A helical protein surface offers a binder a mixed chemical problem: small nonpolar patches lie among long charged and polar side chains, and covering the former must not leave the latter without water or a partner. Here the surface belongs to bacterial small ribosomal subunit protein bS20, and the binder is a nanobody. All complex structures and binding outcomes are computed, not measured.

Target sequence: MTQVPEVIEIPNIRSAEKRMRQNEKRWRLNRTRKIALKSVIRQIRLHLASQDKESARSLLPELAQAADKAARHHTIHKNKASRIKSRWTKKVESL

Starting nanobody, numbered sequentially along the chain: DVQLQESGGGSVQAGGSLTLSCTASGLVLLIIRTGWYRQAPGKERELIATIYLFGTTKYKDSVQGRFIITRDNTGDNTKSTVTLQMNRLKPEDTAVYYCNTRSALTDRETWGQGTRVTVSS

This is the structural model for those sequences.
Amino acid sequence: MTQVPEVIEIPNIRSAEKRMRQNEKRWRLNRTRKIALKSVIRQIRLHLASQDKESARSLLPELAQAADKAARHHTIHKNKASRIKSRWTKKVESL
Amino acid sequence: DVQLQESGGGSVQAGGSLTLSCTASGLVLLIIRTGWYRQAPGKERELIATIYLFGTTKYKDSVQGRFIITRDNTGDNTKSTVTLQMNRLKPEDTAVYYCNTRSALTDRETWGQGTRVTVSS
Repeated sequence: MTQVPEVIEIPNIRSAEKRMRQNEKRWRLNRTRKIALKSVIRQIRLHLASQDKESARSLLPELAQAADKAARHHTIHKNKASRIKSRWTKKVESL
Repeated sequence: DVQLQESGGGSVQAGGSLTLSCTASGLVLLIIRTGWYRQAPGKERELIATIYLFGTTKYKDSVQGRFIITRDNTGDNTKSTVTLQMNRLKPEDTAVYYCNTRSALTDRETWGQGTRVTVSS
């Protein structure tokens, strides 16, 4: 009677390591989306401070896409994304 | 921060086309905008095309309709290539073209080395 050695994988350790890598990647992407959204808002704010309505207005589409992407990936709630877009559109147009 | 590599310059006859590329590597998801500038002999450097991180584009009137800026991100978002397709080139488009990026995190700008474009009559 001949037995063949089995190669036994330790799936719990591999699964935990995979989940850790995936969680870190997700966290980095979420942080990046927050940084990008804040950067667009800061650029609009700077244009408003310099009384440059046209440059601020030209960034409203960029703000909408930044906010919507952050909501799509659950980086922010969809209601917050809607408020950001509405609030900044109003600020730019009231200049 | 990022490192930039520009390519695609050269000489072309009036009416021809050229494609410029600017490849950024490093923290490319932190680039809030990429722009193409040009500087003709004896003139100041001017911004001619911009693409923002989420796809908004702007063009200077003198190139609107002839130049197209696009971006392709690859490799797990570790590289970003911004392309300027230049069509119906005129002798007045002769210049050194520079790629420029702005960091979303630090607001610092990074400049490429420049690539020369010559348009002959």

At the outset, the binder's CDR1 loop lies against the target's Thr32, Ile35, Ser39 and Val40, CDR2 gathers around target Glu62, and CDR3 meets target Ile35 and Arg42. Every substitution is in the binder, and each mutant is compared with the parent sequence, meaning the best design so far.

The Leu29Glu mutant is predicted to be beneficial. Glutamate rests against target Thr32 in CDR1, as leucine did. Elsewhere, binder Asp107 adds packing against target Arg42, while binder Thr56 loses its hydrogen bond to the backbone of target Glu62. An acid may suit this arginine-rich helix, though the contacts do not clearly explain the gain. This mutant becomes the parent sequence.

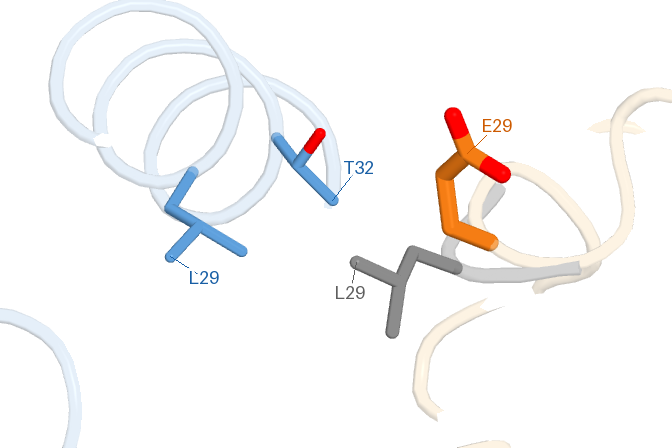
Leu29Glu beside target Leu29 and Thr32, with the old side chain gray, the new one orange and target residues blue. Throughout, dashed lines are the polar contacts of just the one model drawn; a bond that most other predictions lack is treated as absent in the text.

Once Leu53Arg + Phe54Leu is in the sequence, predicted affinity is far lower, and no reliable complex emerges. In the parent's CDR2, both residues hydrogen-bond through their backbones to target Glu62, and the Phe54 ring touches target Ala36, Glu62, Gln65, Ala66 and Lys69. Leucine may cover that patch poorly, but the arginine could also be responsible.

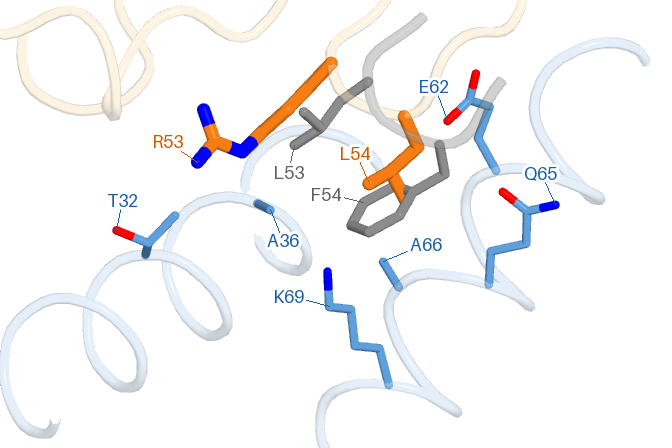
Leu53Arg + Phe54Leu with target Ala36, Glu62, Gln65 and Lys69.

With Tyr52Arg + Phe54Trp, the nanobody is likely a far poorer binder than the parent, with no dependable placement on the target. Binder Tyr52 normally lies against target Leu59 and Glu62. Arginine replaces that ring with a flexible cation, while tryptophan enlarges the neighboring ring at 54. Either could disturb the fit.

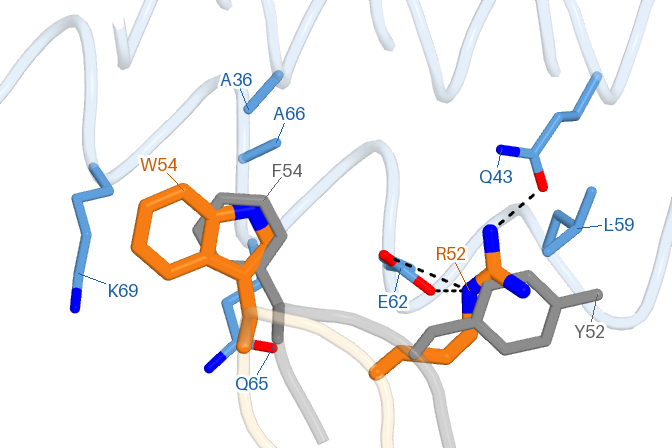
Tyr52Arg + Phe54Trp with target Leu59, Glu62 and Ala66.

The Leu105Asp mutant's predicted engagement with the target fades. This CDR3 residue trades packing on target Ile35 for a backbone hydrogen bond to target Arg31. Binder Ala104 gains contact with target Thr32 and Ile35, but CDR1 loses contacts with Thr32, Ile35 and Ser39, and binder Arg102 approaches the like-charged target Arg42. Removing a nonpolar partner of Ile35 apparently shifts the whole pose.

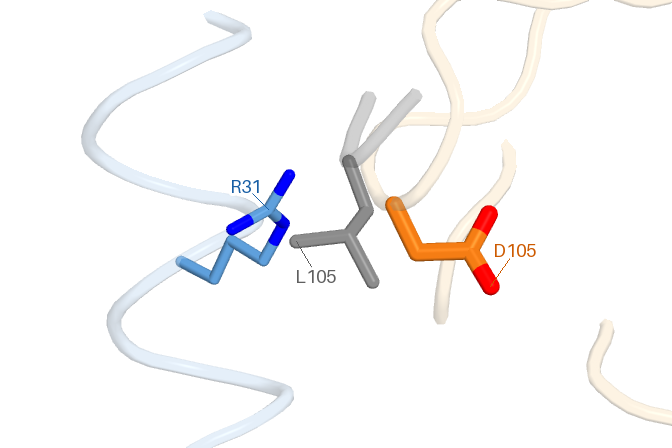
Leu105Asp near target Arg31, with the old binder overlaid on the new pose.

For Ile32Tyr, the computed verdict is impaired binding. The new CDR1 residue keeps contact with target Ser39 and reaches target Gln43, forming a hydrogen bond, but leaves target Val40. Binder Glu29 also loses target Thr32, and binder Leu30 and Leu105 lose target Ile35. The polar gain seems too small to repay the lost packing.

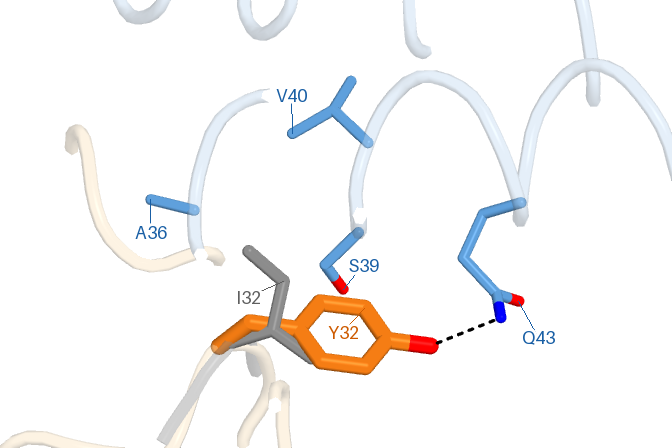
Ile32Tyr with target Ser39, Val40 and Gln43.

Should Glu29Thr + Leu30Met be adopted, the target is expected to be held more weakly. The shorter threonine only grazes target Thr32. Methionine spans target Thr32 and Ile35, where leucine touched just Ile35, but binder Leu105 loses its hold on that isoleucine. The cost could come from either the missing acid or the rearranged packing.

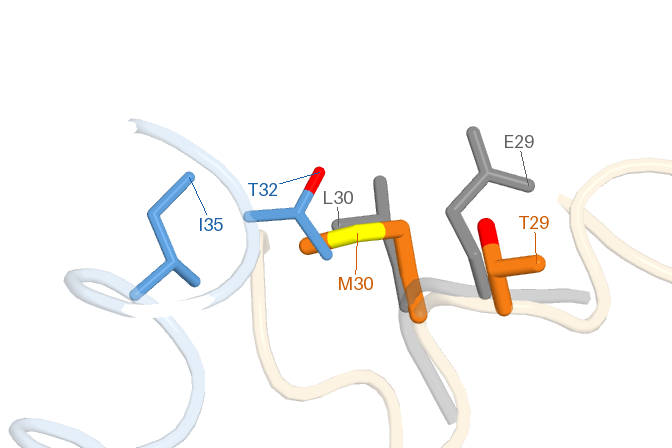
Glu29Thr + Leu30Met with target Thr32 and Ile35.

The Thr56Arg mutant is predicted to be severely detrimental and yields no credible complex. In the parent, this CDR2 threonine sits against target Glu62 and hydrogen-bonds to it through both backbone and side chain. Arginine offers a complementary charge, but probably cannot reproduce the close geometry of a short hydroxyl-bearing residue.

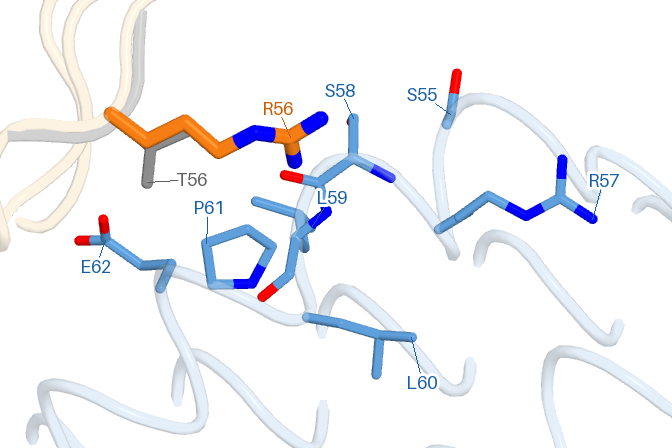
Thr56Arg overlaid on the parent pose, near target Ser58, Pro61 and Glu62.

Once Glu29His + Tyr52Arg is introduced, computed affinity falls steeply and the binding position becomes uncertain. The pair removes the acid beside target Thr32 and the ring on target Leu59 and Glu62. Tyr52Arg has now appeared twice with this result, which casts suspicion on it without isolating it.

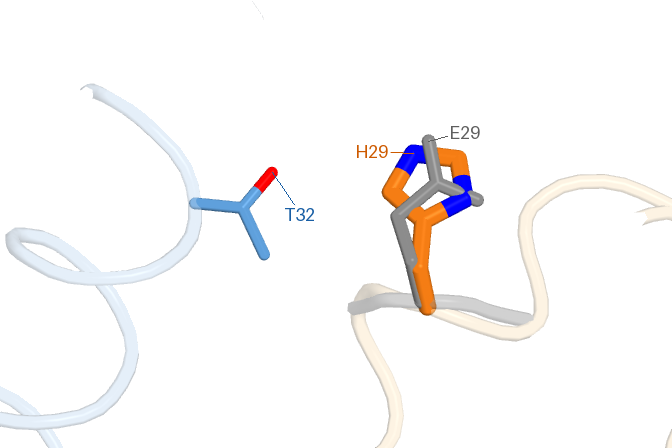
Glu29His beside target Thr32, overlaid on the parent pose.

Tyr52Phe + Ala104Phe likely makes a much poorer binder than the parent, and no trustworthy arrangement is found. The first substitution removes a hydroxyl from the ring beside target Leu59 and Glu62. The second adds bulk in CDR3, where the alanine backbone hydrogen-bonds to target Arg42. This mutant alone cannot apportion the loss.

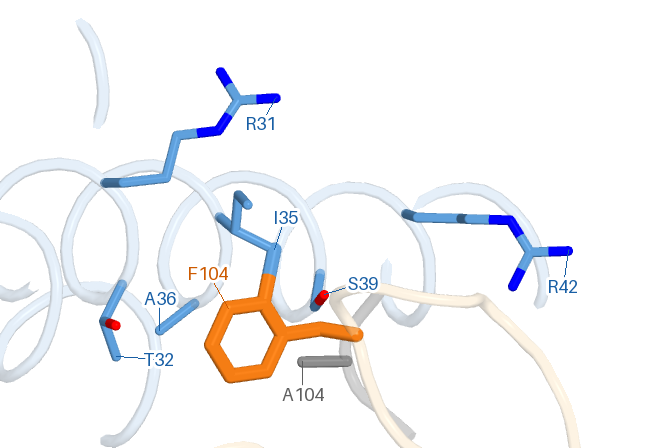
Ala104Phe with target Thr32, Ile35, Ser39 and Arg42.

The Thr56Tyr mutant's modelled engagement drops sharply, leaving no well-defined complex. Tyrosine retains a hydroxyl but carries it at the far end of a rigid ring. Taken with the arginine result, this suggests that bonding to target Glu62 requires a compact side chain here.

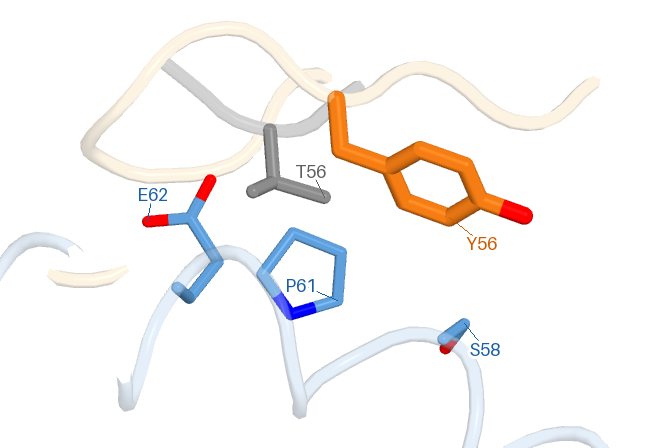
Thr56Tyr with target Ser58, Pro61 and Glu62.

For Ile32Pro, the prediction is an impaired binder. Proline still touches target Ser39 but no longer reaches target Val40, and CDR3 loses packing from Leu105 to target Ile35 and from Asp107 to target Arg42. Proline may distort the loop, although the loss of Val40, shared with tyrosine, offers a common explanation.

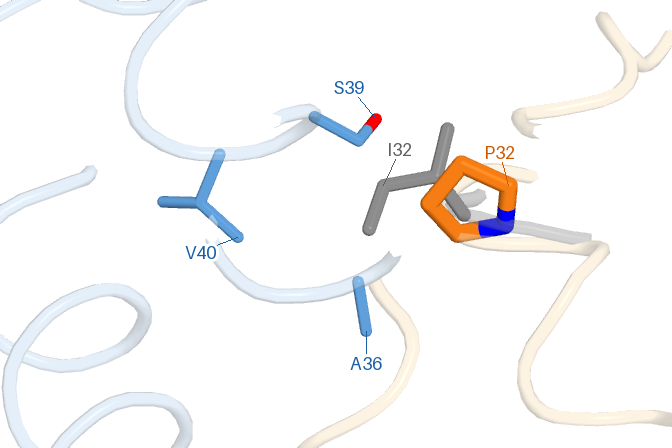
Ile32Pro with target Ala36, Ser39 and Val40.

Should Leu30Phe + Phe54Glu be adopted, the predicted hold is far weaker, with no convincing pose. A ring replaces the leucine on target Ile35, and a carboxylate replaces the ring beside target Glu62. Charge repulsion and lost aromatic packing are plausible causes, but the substitution at 30 may contribute.

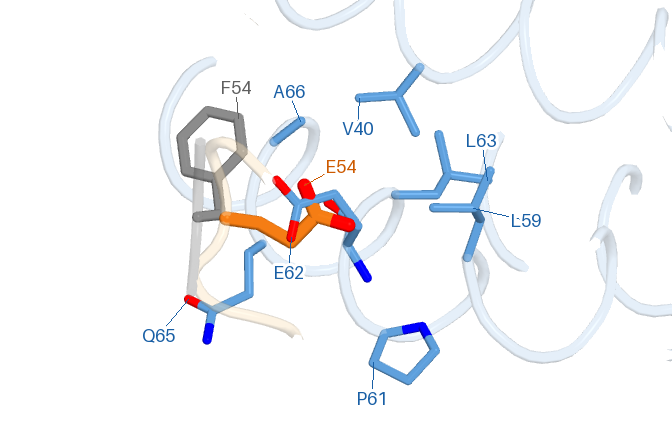
Phe54Glu overlaid on the parent pose, near target Glu62, Gln65 and Ala66.

The Ile32Phe + Phe54Tyr mutant is predicted to be beneficial. Binder Phe32 keeps target Ser39 and Val40 and extends to Gln43. Binder Tyr54 preserves the old ring's contacts and adds a backbone hydrogen bond to target Gln65, while binder Thr56 regains its bond to the target Glu62 backbone. These gains appear to outweigh the packing lost between binder Glu29 and target Thr32, and between binder Asp107 and target Arg42. Neither substitution can be credited alone, and both enter the parent sequence.

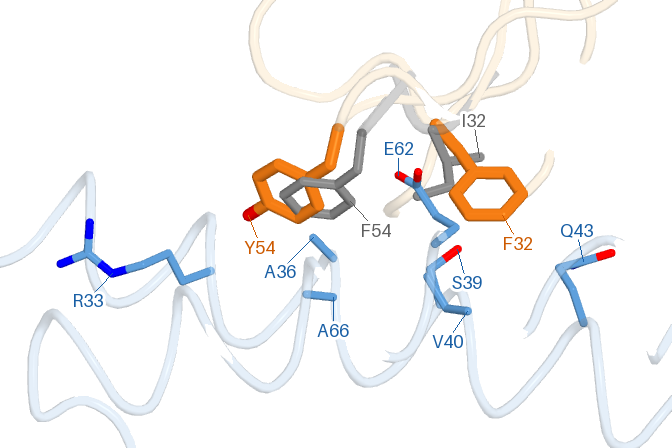
Ile32Phe + Phe54Tyr with target Ala36, Ser39, Val40, Gln43 and Glu62.

Once Leu53Gln is in the sequence, predicted affinity is higher. The backbone hydrogen bond from this position to target Glu62 persists, and binder Lys58 gains a hydrogen bond to target Ser58. Glutamine makes no new contact of its own, so the benefit may be indirect, perhaps through a better-seated CDR2. It is carried forward.

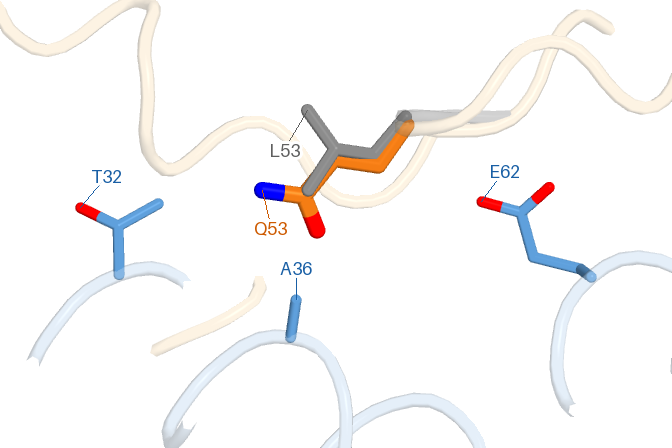
Leu53Gln with target Thr32, Ala36 and Glu62.

With Phe32Trp + Tyr52Val, the nanobody is likely a far poorer binder than the parent. Tryptophan leaves target Ser39, keeps Val40 and Gln43, and reaches Leu59 and Glu62, while valine retains only Glu62. Binder Lys58 parts from target Ser58, and binder Thr56 loses its bond to the target Glu62 backbone. The larger ring seems to occupy space vacated by Tyr52 without replacing its support of CDR2.

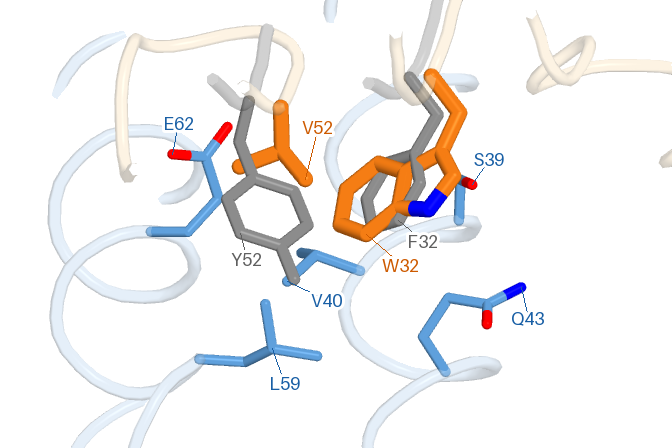
Phe32Trp + Tyr52Val with target Val40, Gln43, Leu59 and Glu62.

The Tyr54His mutant's predicted engagement falls off greatly, and it cannot be placed reliably. Histidine is aromatic, but smaller and more polar than tyrosine. It probably covers the patch formed by target Ala36, Glu62, Gln65, Ala66 and Lys69 less well than either tyrosine or phenylalanine.

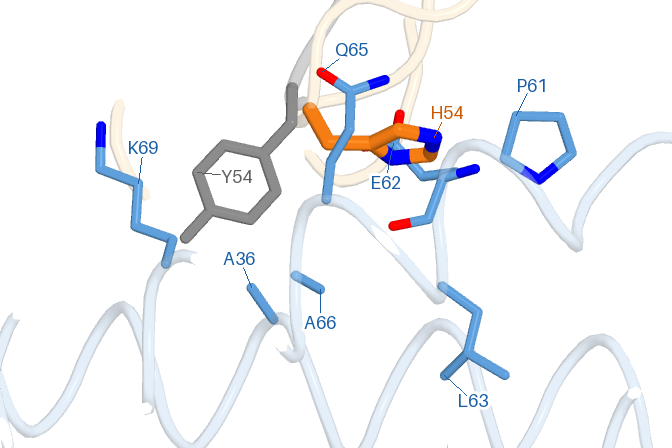
Tyr54His overlaid on the parent pose, near target Ala36, Glu62, Ala66 and Lys69.

For Ala104Phe alone, the computed verdict is a badly impaired binder. The ring touches target Thr32, Ile35, Ala36 and Ser39, but the backbone hydrogen bond to target Arg42 disappears. Added packing seems not to compensate for disturbing this part of CDR3, and this substitution may also account for the earlier loss alongside Tyr52Phe.

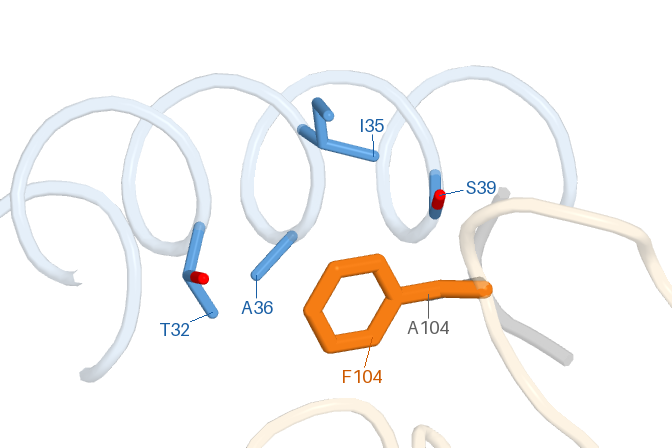
Ala104Phe with target Thr32, Ile35, Ala36 and Ser39.

Should Glu29Leu be adopted, the target is expected to be held much more weakly, and no secure pose remains. In the current parent, binder Glu29 forms a salt bridge with target Arg28, which leucine cannot make. The starting design accommodated leucine, so the interface appears to have grown more dependent on this charge pair.

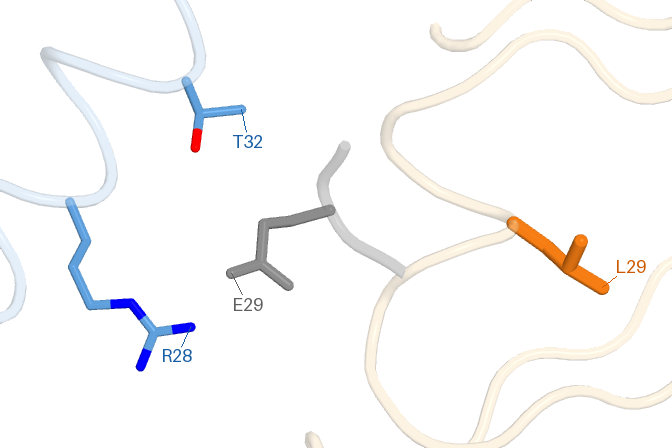
Glu29Leu overlaid on the parent pose, near target Arg28 and Thr32.

The Tyr54Arg + Thr56Asp mutant is predicted to be severely detrimental, with no credible complex. It removes both the broadly packed ring and the threonine that now hydrogen-bonds to target Glu62 and Gln65. Aspartate is compact but would bring negative charge beside Glu62, so either substitution could explain the loss.

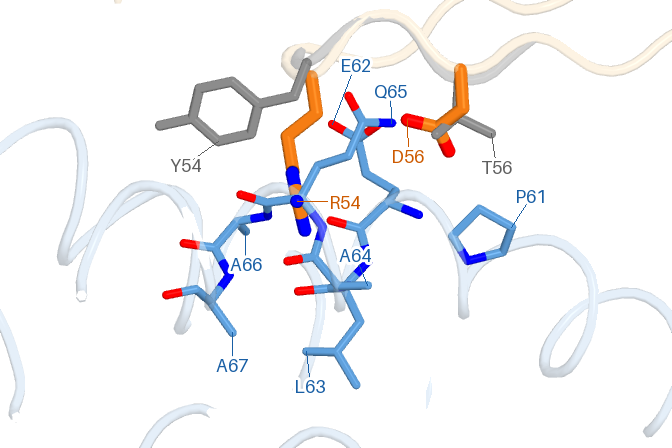
Tyr54Arg + Thr56Asp overlaid on the parent pose, near target Glu62, Gln65 and Ala66.

The best design carries Leu29Glu + Ile32Phe + Leu53Gln + Phe54Tyr. It is predicted to bind far better than the starting nanobody, and its interface is modelled with confidence.

Final sequence: DVQLQESGGGSVQAGGSLTLSCTASGLVELIFRTGWYRQAPGKERELIATIYQYGTTKYKDSVQGRFIITRDNTGDNTKSTVTLQMNRLKPEDTAVYYCNTRSALTDRETWGQGTRVTVSS

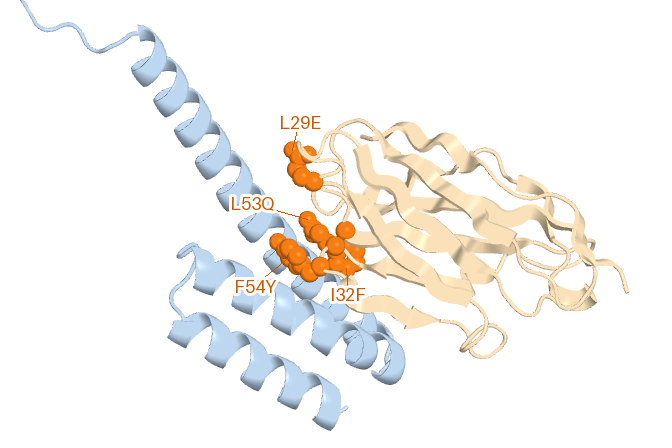
The final complex, with the target pale blue, the binder pale orange and side chains that differ from the start as orange spheres.

The predictions favor a binder whose CDR2 closely surrounds target Glu62, with a six-membered aromatic ring at 54, a compact threonine at 56 and glutamine at 53. Binder Tyr52 covers target Leu59 and is best retained, though it is never varied alone, and binder Lys58 bonds to target Ser58. In CDR1, they favor glutamate at 29 facing target Arg28 and a nonpolar residue at 32 that holds both target Ser39 and Val40, with phenylalanine favored in combination with Tyr54. Binder Leu30 and Leu105 cover target Ile35, a small Ala104 keeps its backbone bond to target Arg42, and binder Asp107 pairs with that arginine and bonds to target Gln43.

The predictions disfavor bulky side chains at 56 and 104, histidine at 54, tyrosine or proline at 32, aspartate at 105, and loss of the acid at 29. On this surface, a new contact tends to be favored only when the packing on Ile35 and Val40 and the hydrogen bonds to Glu62 and Arg42 survive.